Client: The surface in question is one face of a phospholipase D family protein from Burkholderia glumae: a glycine-rich loop, a helix beside it and a proline-rich tail. An antibody Fv covers it. These are the chains, numbered sequentially from the first residue shown.

Target: MLSVIDSARSELDVAAYELTNRHIVTHLMARARAGVQVRVVLDRSQLDGRGSKLPELAAAGIPVRIDLAVPLMHDKFIVADRDTTQTGSMNYTQAGALHNAENVLVIWHHAAVAAAAFSAWTKLWDESQPYPGRQ

Starting design: VH: EVQLVESGGGLVQPGGSLRLSCAASGYTFTDYWIHWVRQAPGKGLEWIGGINPDDGVAIFSPKFKGRFTISADTSKNTAYLQMNSLRAEDTAVYYCARLNLRKGFDYWGQGTLVTVSS VL: DIQMTQSPSSLSASVGDRVTITCRASSSIDGLFLHWYQQKPGKAPKLLIYSGSSLESGVPSRFSGSRSGTDFTLTISSLQPEDFATYYCQQTNIPPTFGQGTKVEIK

In silico complex, binder last:
């Protein structure tokens, strides 16, 4: 999981139901500081507090959007550089990484799969509301 | 019931330092950000910064970055505001507040007074 | 940064009056992130209205929040003695910012 994030050289497009894992967030912020375009779309449940990393992502200048167009956005995938895709059942939480029985699939350097994933990500992004952090 | 209790305020000389505490109870401490807000006598509310106790990441108003730091101790359910190089204009009541991203600052402490006397 | 401008800065009113306070954001914000607080002298602020129009638990129904364009409005339909206080709007985008406050005083 972290290896996909750390491999990105130009962009990272993230869709997550929950994104509260500090290691994942720290690595996303590090890629953004290195000049990688990082964008994140999250489910509305991330407004409920539960260890939310929204304020720190926003403060780092990472564009975050909340999907309010549907009752539940349950997608869990990352597209790196439009050529690498990570998908599976795992939420990006500490519990998902350490305790849950989850699947993670990484498809390295496969432009056709990544294009399909990016199209799905773009639909989520376009329907979602900004959680604006300007600084 | 959710409670936030500030402590550590008092009188300090210009250039001095002071550490404020915000003791939290009645909820899971790591589930919510804690923010610091101050209010100078007769003035409005001014945001200082906040911390996510889950990972220790702090964010700051640019006005205070470099002079103030924020930390949390999850074993004590307590957030801290370390204030350095204090000035007369830092005289204020300092509040901590819990951030609920849906509701805003849903719980506040009663505040602690910091007086910086030249 | 998004500045919040409240009007008026103060007002005088009698018990039973209808009171309206306006808060304008310097940039468009989603009402989901706009909240109202009441503060009595010597006390901490108290959450009153969240997400533009939702009443916090225990807040009397005489308080309401609404939006018209870029303006957010707090209304007290029939002012009571305990409502004499200072009211603040706040947006919770990053960085969070408050309006300058509106002091409601007895006439």
């Amino acid at each position: 999981m972290l290896s996909v994030i750390d491999s990105a050289r130009s962009e990272l497009d993230v869709a997550a139901y929950e994104l509260t894992n500090r290691h994942i967030v720290t690595h996303l912020m590090a890629r953004a500081r290195a000049g990688v375009q990082v964008r994140v779309v999250l489910d509305r449940s991330q407004l409920d507090g539960r260890g939310s990393k929204l304020p720190e992502l926003a403060a780092a200048g990472i564009p975050v959007r909340i999907d309010l167009a549907v009752p539940l956005m349950h997608d869990k995938f990352i597209v790196a550089d439009r050529d690498t895709t990570q998908t599976g059942s795992m939420n990006y939480t500490q519990a998902g990484a350490l305790h849950n029985a989850e699947n993670v699939l990484v498809i390295w350097h496969h432009a056709a799969v990544a294009a399909a994933a990016f199209s799905a990500w773009t639909k989520l992004w376009d329907e979602s509301q900004p959680y604006p952090g300007r600084q | 019931e959710v409670q936030l209790v500030e402590s550590g305020g008092g009188l300090v000389q210009p250039g001095g330092s002071l550490r404020l505490s915000c003791a939290a109870s009645g909820y899971t401490f790591t589930d919510y950000w804690i923010h610091w807000v101050r209010q100078a006598p007769g003035k409005g509310l001014e945001w200082i910064g906040g911390i996510n106790p889950d990972d220790g990441v702090a964010i700051f108003s640019p006005k205070f970055k470099g002079r103030f730091t924020i930390s949390a101790d999850t074993s004590k359910n307590t957030a801290y505001l370390q204030m350095n190089s204090l000035r007369a204009e830092d005289t204020a009541v300092y509040y901590c507040a819990r951030l609920n991203l849906r509701k805003g600052f849903d719980y506040w402490g009663q505040g602690t007074l910091v007086t910086v006397s030249s | 940064d998004i500045q919040m401008t409240q009007s008026p800065s103060s007002l005088s009113a009698s018990v039973g009056d209808r009171v309206t306070i306006t808060c304008r954001a310097s940039s468009s914000i989603d009402g989901l992130f706009l909240h109202w607080y009441q503060q009595k002298p010597g006390k901490a602020p108290k959450l009153l209205i969240y997400s533009g129009s939702s009443l916090e638990s225990g807040v009397p129904s005489r308080f309401s929040g609404s939006r018209s364009g870029t303006d957010f409005t707090l209304t007290i339909s029939s002012l009571q003695p305990e409502d004499f206080a200072t009211y603040y709007c706040q947006q919770t985008n990053i960085p969070p910012t408050f309006g300058q406050g509106t002091k409601v005083e007895i006439k």

What does each side contribute?

Consultant: The heavy chain covers the loop from G49 to S52, along with charged neighbours R22, D48, K53 and E56. H:L101, at the tip of CDR-H3, sits among target L47, L54, P55 and Y131. The light chain leans on the tail, chiefly Y131 and P132, and on the helix at P55, A58 and A59. Every structure and every binding outcome here comes from computation; nothing has been measured.

Client: Step 1 makes two changes in CDR-L3, L:T92L and L:N93Y. How do they look for binding?

Consultant: Promising: binding is predicted to improve by a large margin, so both changes enter the template. L:T92 has only slight contact with target Y131, while L92 makes a hydrogen bond to it through its own backbone. L:N93 rests on target P132; Y93 covers both Y131 and P132. A larger aromatic ring probably suits this tyrosine-proline surface better than a small polar side chain, though the pair was tested together. L:D1 also gains a salt bridge with target R134.

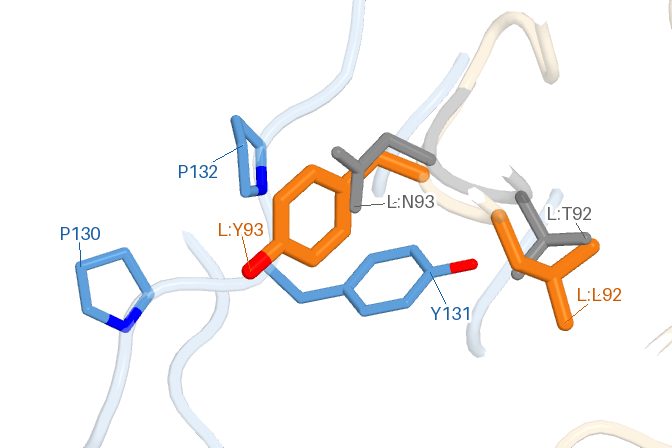
L:T92L and L:N93Y beside target P130, Y131 and P132, with old side chains gray, new ones orange and target residues blue. Throughout, dashed lines are the polar contacts of just the one model drawn; the description keeps to bonds found in a majority of the models.

Client: Step 2 pairs H:L99W in CDR-H3 with L:D30L in CDR-L1. Better binder, worse binder, or equivalent?

Consultant: Equivalent, by prediction, so the template stays as it is. H:L99 grazes target P55, and W99 lies on it more fully. L:D30 has faint contact with target L68 and Q129, whereas L30 settles against Q129. The salt bridge between L:D1 and target R134 disappears, which may offset the added contact.

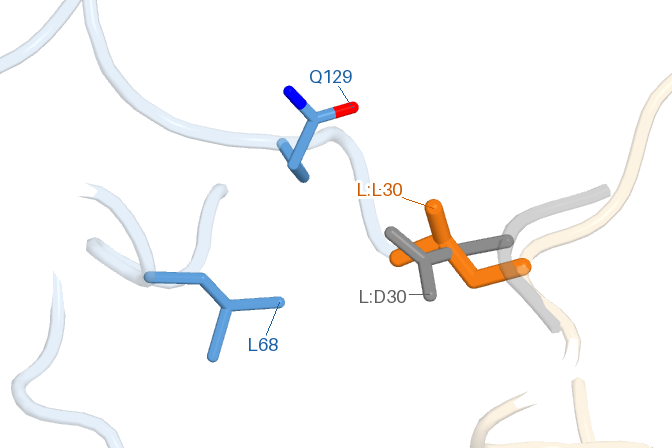
L:D30L beside target L68 and Q129.

Client: Step 3 combines H:R102Y in CDR-H3 with L:L92P in CDR-L3. Does this variant bind less well than the template?

Consultant: Yes, far less well, according to the model, and neither change is kept. H:R102 forms a salt bridge with target D48, and its side chain hydrogen-bonds to the backbone of R44; its backbone also pairs with that of L47. L:L92 holds Y131 through a backbone hydrogen bond. The model finds no reliable placement for either replacement. Tyrosine lacks arginine's positive charge, and proline lacks the backbone NH of other residues, so both could plausibly hurt; the test cannot separate them.

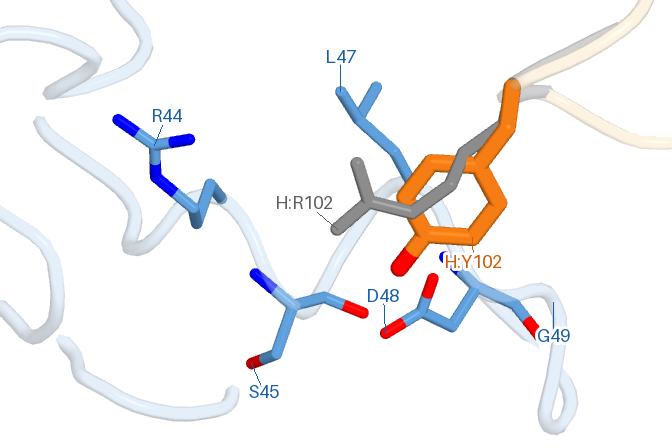
H:R102Y laid onto the earlier design's pose, beside target R44, S45, L47, D48 and G49.

Client: Step 4 brings H:N100T in CDR-H3 and L:P96Y in CDR-L3. How do they look for binding?

Consultant: Promising: a plain improvement is predicted, and both changes join the template. H:N100 just reaches target L47, while T100 sits against D48. L:P96 has no steady contact, and Y96 adds only light touches to P55 and Y131. Next door, H:L101 gains a backbone-to-backbone hydrogen bond with L47, but L:I94 loses contacts with A58, Y131 and P132. The better fit of CDR-H3 may outweigh those losses, though neither change can be credited alone.

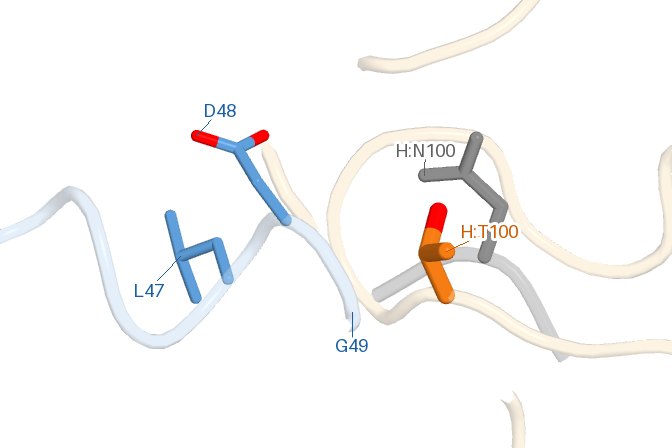
H:N100T beside target L47, D48 and G49.

Client: Step 5 tries H:R102S in CDR-H3 with L:I94L in CDR-L3. Better, worse, or equivalent?

Consultant: Equivalent, as far as the model can tell; the template is unchanged. S102 gives up arginine's salt bridge with target D48 but hydrogen-bonds to that residue and keeps the backbone pairing with L47. L:I94 touches P55 and A59; L94 adds A58 and a backbone hydrogen bond with P132. H:D54 also gains a salt bridge with target R22. These gains may compensate for the lost charge pair.

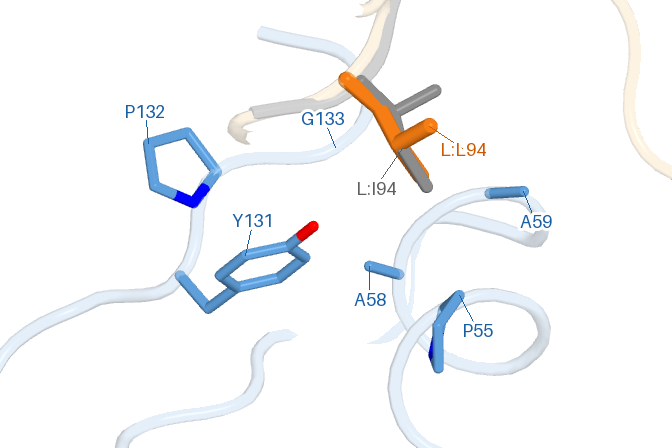
L:I94L beside target P55, A58, A59, Y131, P132 and G133.

Client: Step 6 changes two CDR-H2 positions, H:N52F and H:I59L. Does the variant bind less well than the template?

Consultant: Yes, much less well in the prediction, so both are dropped. The side chain of H:N52 hydrogen-bonds to the backbone of target G51 and S52 and to E56, while H:I59 rests on A59. Neither new residue has a dependable modelled position. Phenylalanine cannot replace asparagine's side-chain hydrogen bonds, a likely part of the problem, but the share due to I59L is unknown.

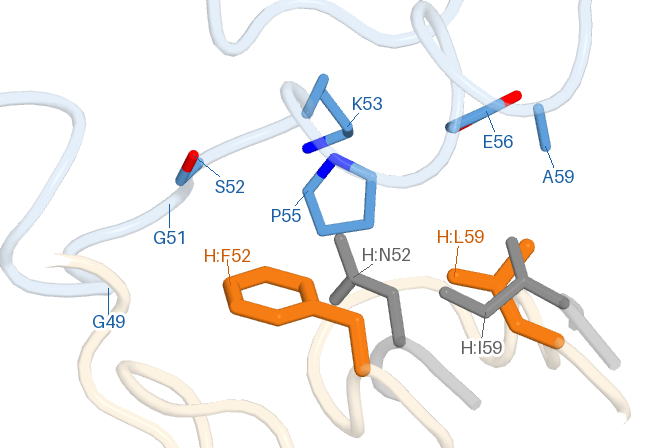
H:N52F and H:I59L beside target G49, G51, S52, K53, P55, E56 and A59.

Client: Step 7 returns to CDR-L1 with L:D30L, now alongside L:G31P. How do they look for binding?

Consultant: Promising: binding is expected to improve plainly, and the template takes both. L30 replaces faint contacts with target L68 and Q129 by a firmer one with Q129. Position 31 has no steady contact before or after. L:L32 now reaches L47, and H:D54 rests on G51. Proline is stiffer than glycine and might steady the loop, but the contacts don't prove it. D30L made no clear difference alongside H:L99W, so it can't claim this gain alone.

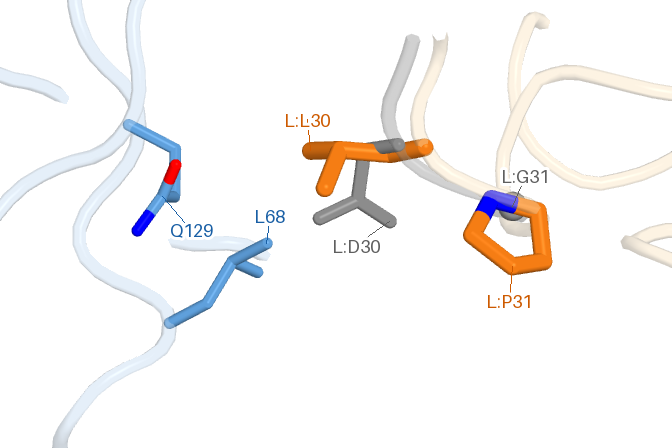
L:D30L and L:G31P beside target L68 and Q129.

Client: Step 8 pairs L:S54E in CDR-L2 with L:I94L in CDR-L3. Better, worse, or equivalent?

Consultant: Equivalent, on the computed evidence, and the template stands. Position 54 has no steady target contact as serine or glutamate, so little effect from it would be unsurprising. L94 gives up target P55 but gains A58 and G133 while keeping A59. One greasy side chain of similar size replaces another, which probably explains the small effect.

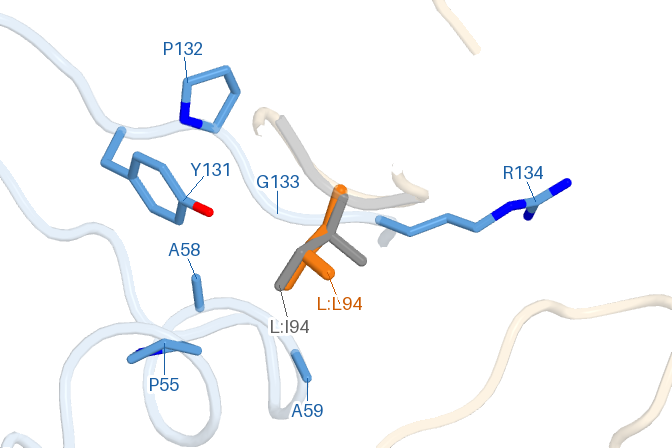
L:I94L beside target P55, A58, A59, Y131, P132, G133 and R134.

Client: Step 9 joins H:N52H in CDR-H2 to L:Y93V in CDR-L3. Does the variant bind less well than the template?

Consultant: Yes, far less well, the model predicts, and neither is carried forward. H52 sits against target G51 but loses N52's hydrogen bonds to S52 and E56. V93 still touches P132 but no longer Y131. Lost hydrogen bonds and a lost aromatic surface are both plausible causes, and the pairing leaves their shares open.

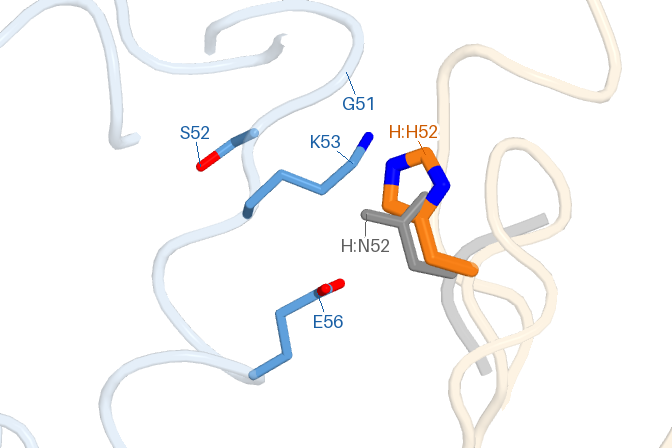
H:N52H beside target G51, S52, K53 and E56.

Client: Step 10 has L:L32G in CDR-L1 and L:L92F in CDR-L3. How do they look for binding?

Consultant: Poor: binding is predicted to deteriorate sharply, so the template keeps both leucines. L:L32 lies against target L47 and L68; glycine, with no side chain, has no steady contact. F92 loses the backbone hydrogen bond to Y131 and only brushes P132. L:F33 shifts from L47 towards P132. The lost greasy contact and hydrogen bond may both matter.

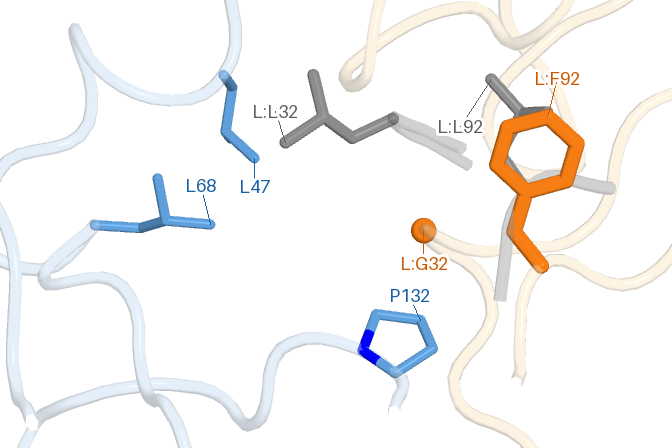
L:L32G and L:L92F beside target L47, L68 and P132.

Client: Step 11 tests H:T100S in CDR-H3 with L:L30F in CDR-L1. Better, worse, or equivalent?

Consultant: Worse binder, by prediction, and plainly so; both are left out. S100 loses threonine's contact with target D48 and meets L47 only lightly. F30 actually adds L68 to the contact with Q129. H:L101 loses its hold on Y131. Serine's missing methyl group may weaken the CDR-H3 fit, but F30 can't be cleared.

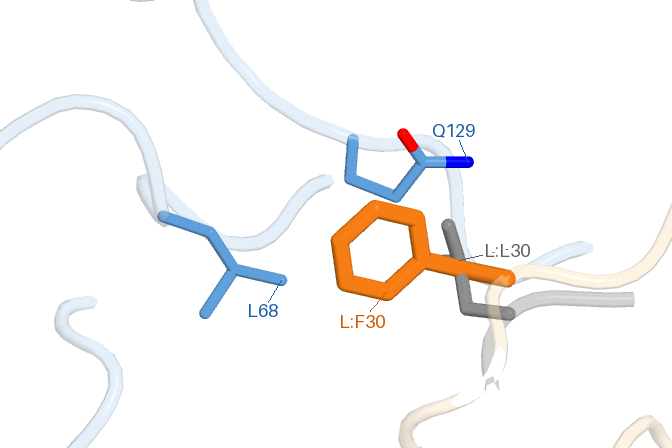
L:L30F beside target L68 and Q129.

Client: Step 12 changes CDR-L3 twice, L:I94T and L:Y96F. Does the variant bind less well than the template?

Consultant: Yes, plainly less well in the model, so neither stays. T94 keeps target P55 but loses A59, while F96 keeps a slight touch on Y131 and loses the one on P55. Threonine is smaller and more polar than isoleucine, a likely poorer match for this greasy patch, though Y96F may contribute.

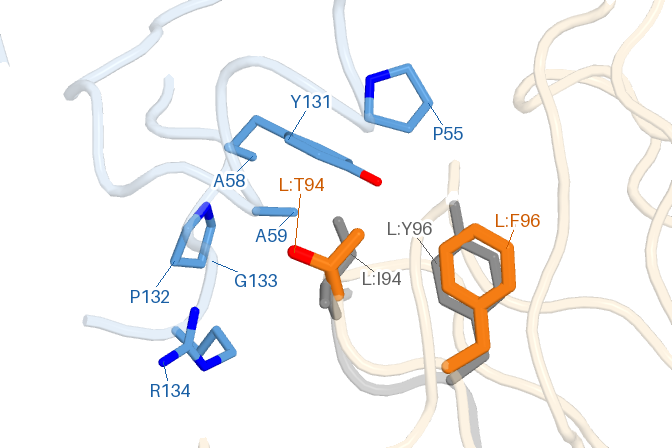
L:I94T and L:Y96F beside target P55, A58, A59, Y131, P132, G133 and R134.

Client: Step 13 puts H:D55T in CDR-H2 with L:L30P in CDR-L1. How do they look for binding?

Consultant: Poor: a large loss is predicted, and the template is unchanged. H:D55 lies by target R22 and K53, though also uncomfortably near acidic E56. T55 loses R22 but hydrogen-bonds to E56. P30 still touches Q129. Meanwhile H:W33 and H:N52 lose their hydrogen bonds to the backbone of S52. Removing a negative charge beside two basic residues is a plausible cost, but the two changes aren't separated.

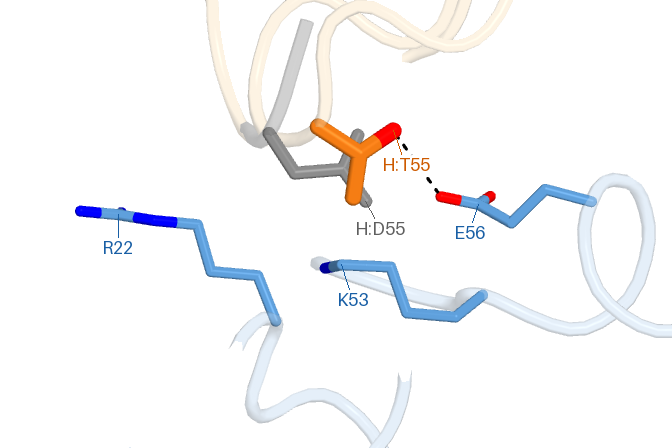
H:D55T beside target R22, K53 and E56.

Client: Step 14, the last, combines H:V57K in CDR-H2 with L:Y93F in CDR-L3. Better, worse, or equivalent?

Consultant: Worse binder, by a wide predicted margin, and neither is adopted. K57 still lies along target E56, and F93 still covers Y131 and P132. H:D31 even gains a salt bridge with R50, while H:D54 loses G51. These contacts don't explain so large a drop.

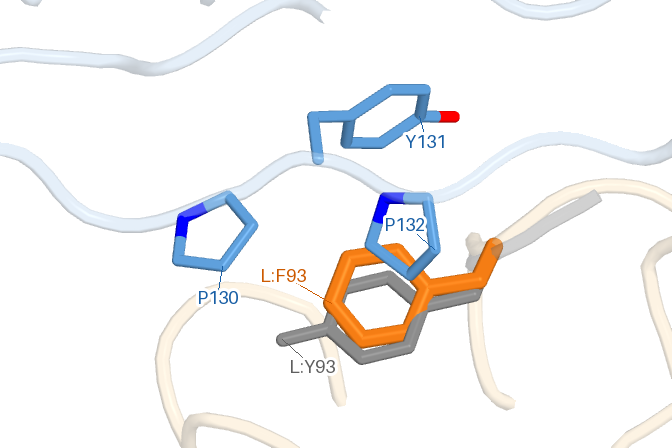
L:Y93F beside target P130, Y131 and P132.

Client: So which design finishes as the best?

Consultant: The template from step 7, carrying L:T92L, L:N93Y, H:N100T, L:P96Y, L:D30L and L:G31P. It is predicted to bind far better than the starting design.

Final design: VH: EVQLVESGGGLVQPGGSLRLSCAASGYTFTDYWIHWVRQAPGKGLEWIGGINPDDGVAIFSPKFKGRFTISADTSKNTAYLQMNSLRAEDTAVYYCARLTLRKGFDYWGQGTLVTVSS VL: DIQMTQSPSSLSASVGDRVTITCRASSSILPLFLHWYQQKPGKAPKLLIYSGSSLESGVPSRFSGSRSGTDFTLTISSLQPEDFATYYCQQLYIPYTFGQGTKVEIK

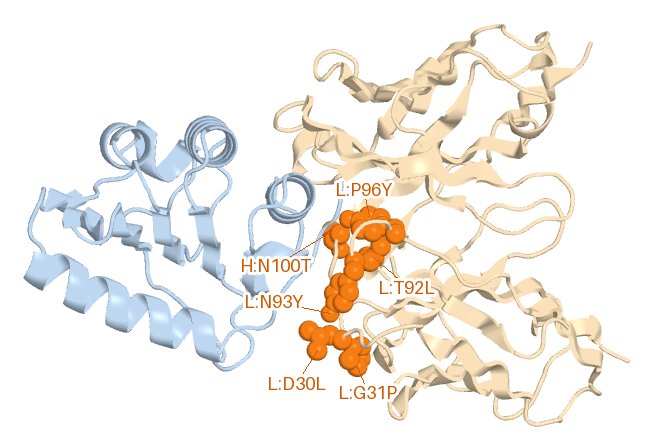
The whole final complex, with the target pale blue, the binder pale orange and the side chains that differ from the start shown as orange spheres.

Client: What does this target want from a binder?

Consultant: The predictions favor a polar heavy-chain side and a greasy, aromatic light-chain side. At H:52, asparagine suits the loop at S52 and nearby E56; phenylalanine and histidine both came with large losses, always beside another change. An acid at H:55 suits R22 and K53, with the same caution. At H:102, arginine pairs with D48, but serine is tolerated in one pairing, so the charge isn't strictly required. Threonine looks preferable to serine at H:100, again from paired changes.

On the light chain, tyrosine at L:93 covers Y131 and P132; valine and phenylalanine fared badly in pairs, the latter without a clear reason. Leucine at L:92 keeps a backbone hydrogen bond to Y131 that proline and phenylalanine lack in the models. Position L:94 wants a greasy side chain, with isoleucine and leucine roughly interchangeable and threonine doubtful. Leucine at L:32 fills the space by L47 and L68, and leucine at L:30 looks safer than phenylalanine or proline. What to avoid, then, is trading away side-chain hydrogen bonds at the loop, or shrinking the greasy contacts by the helix and tail.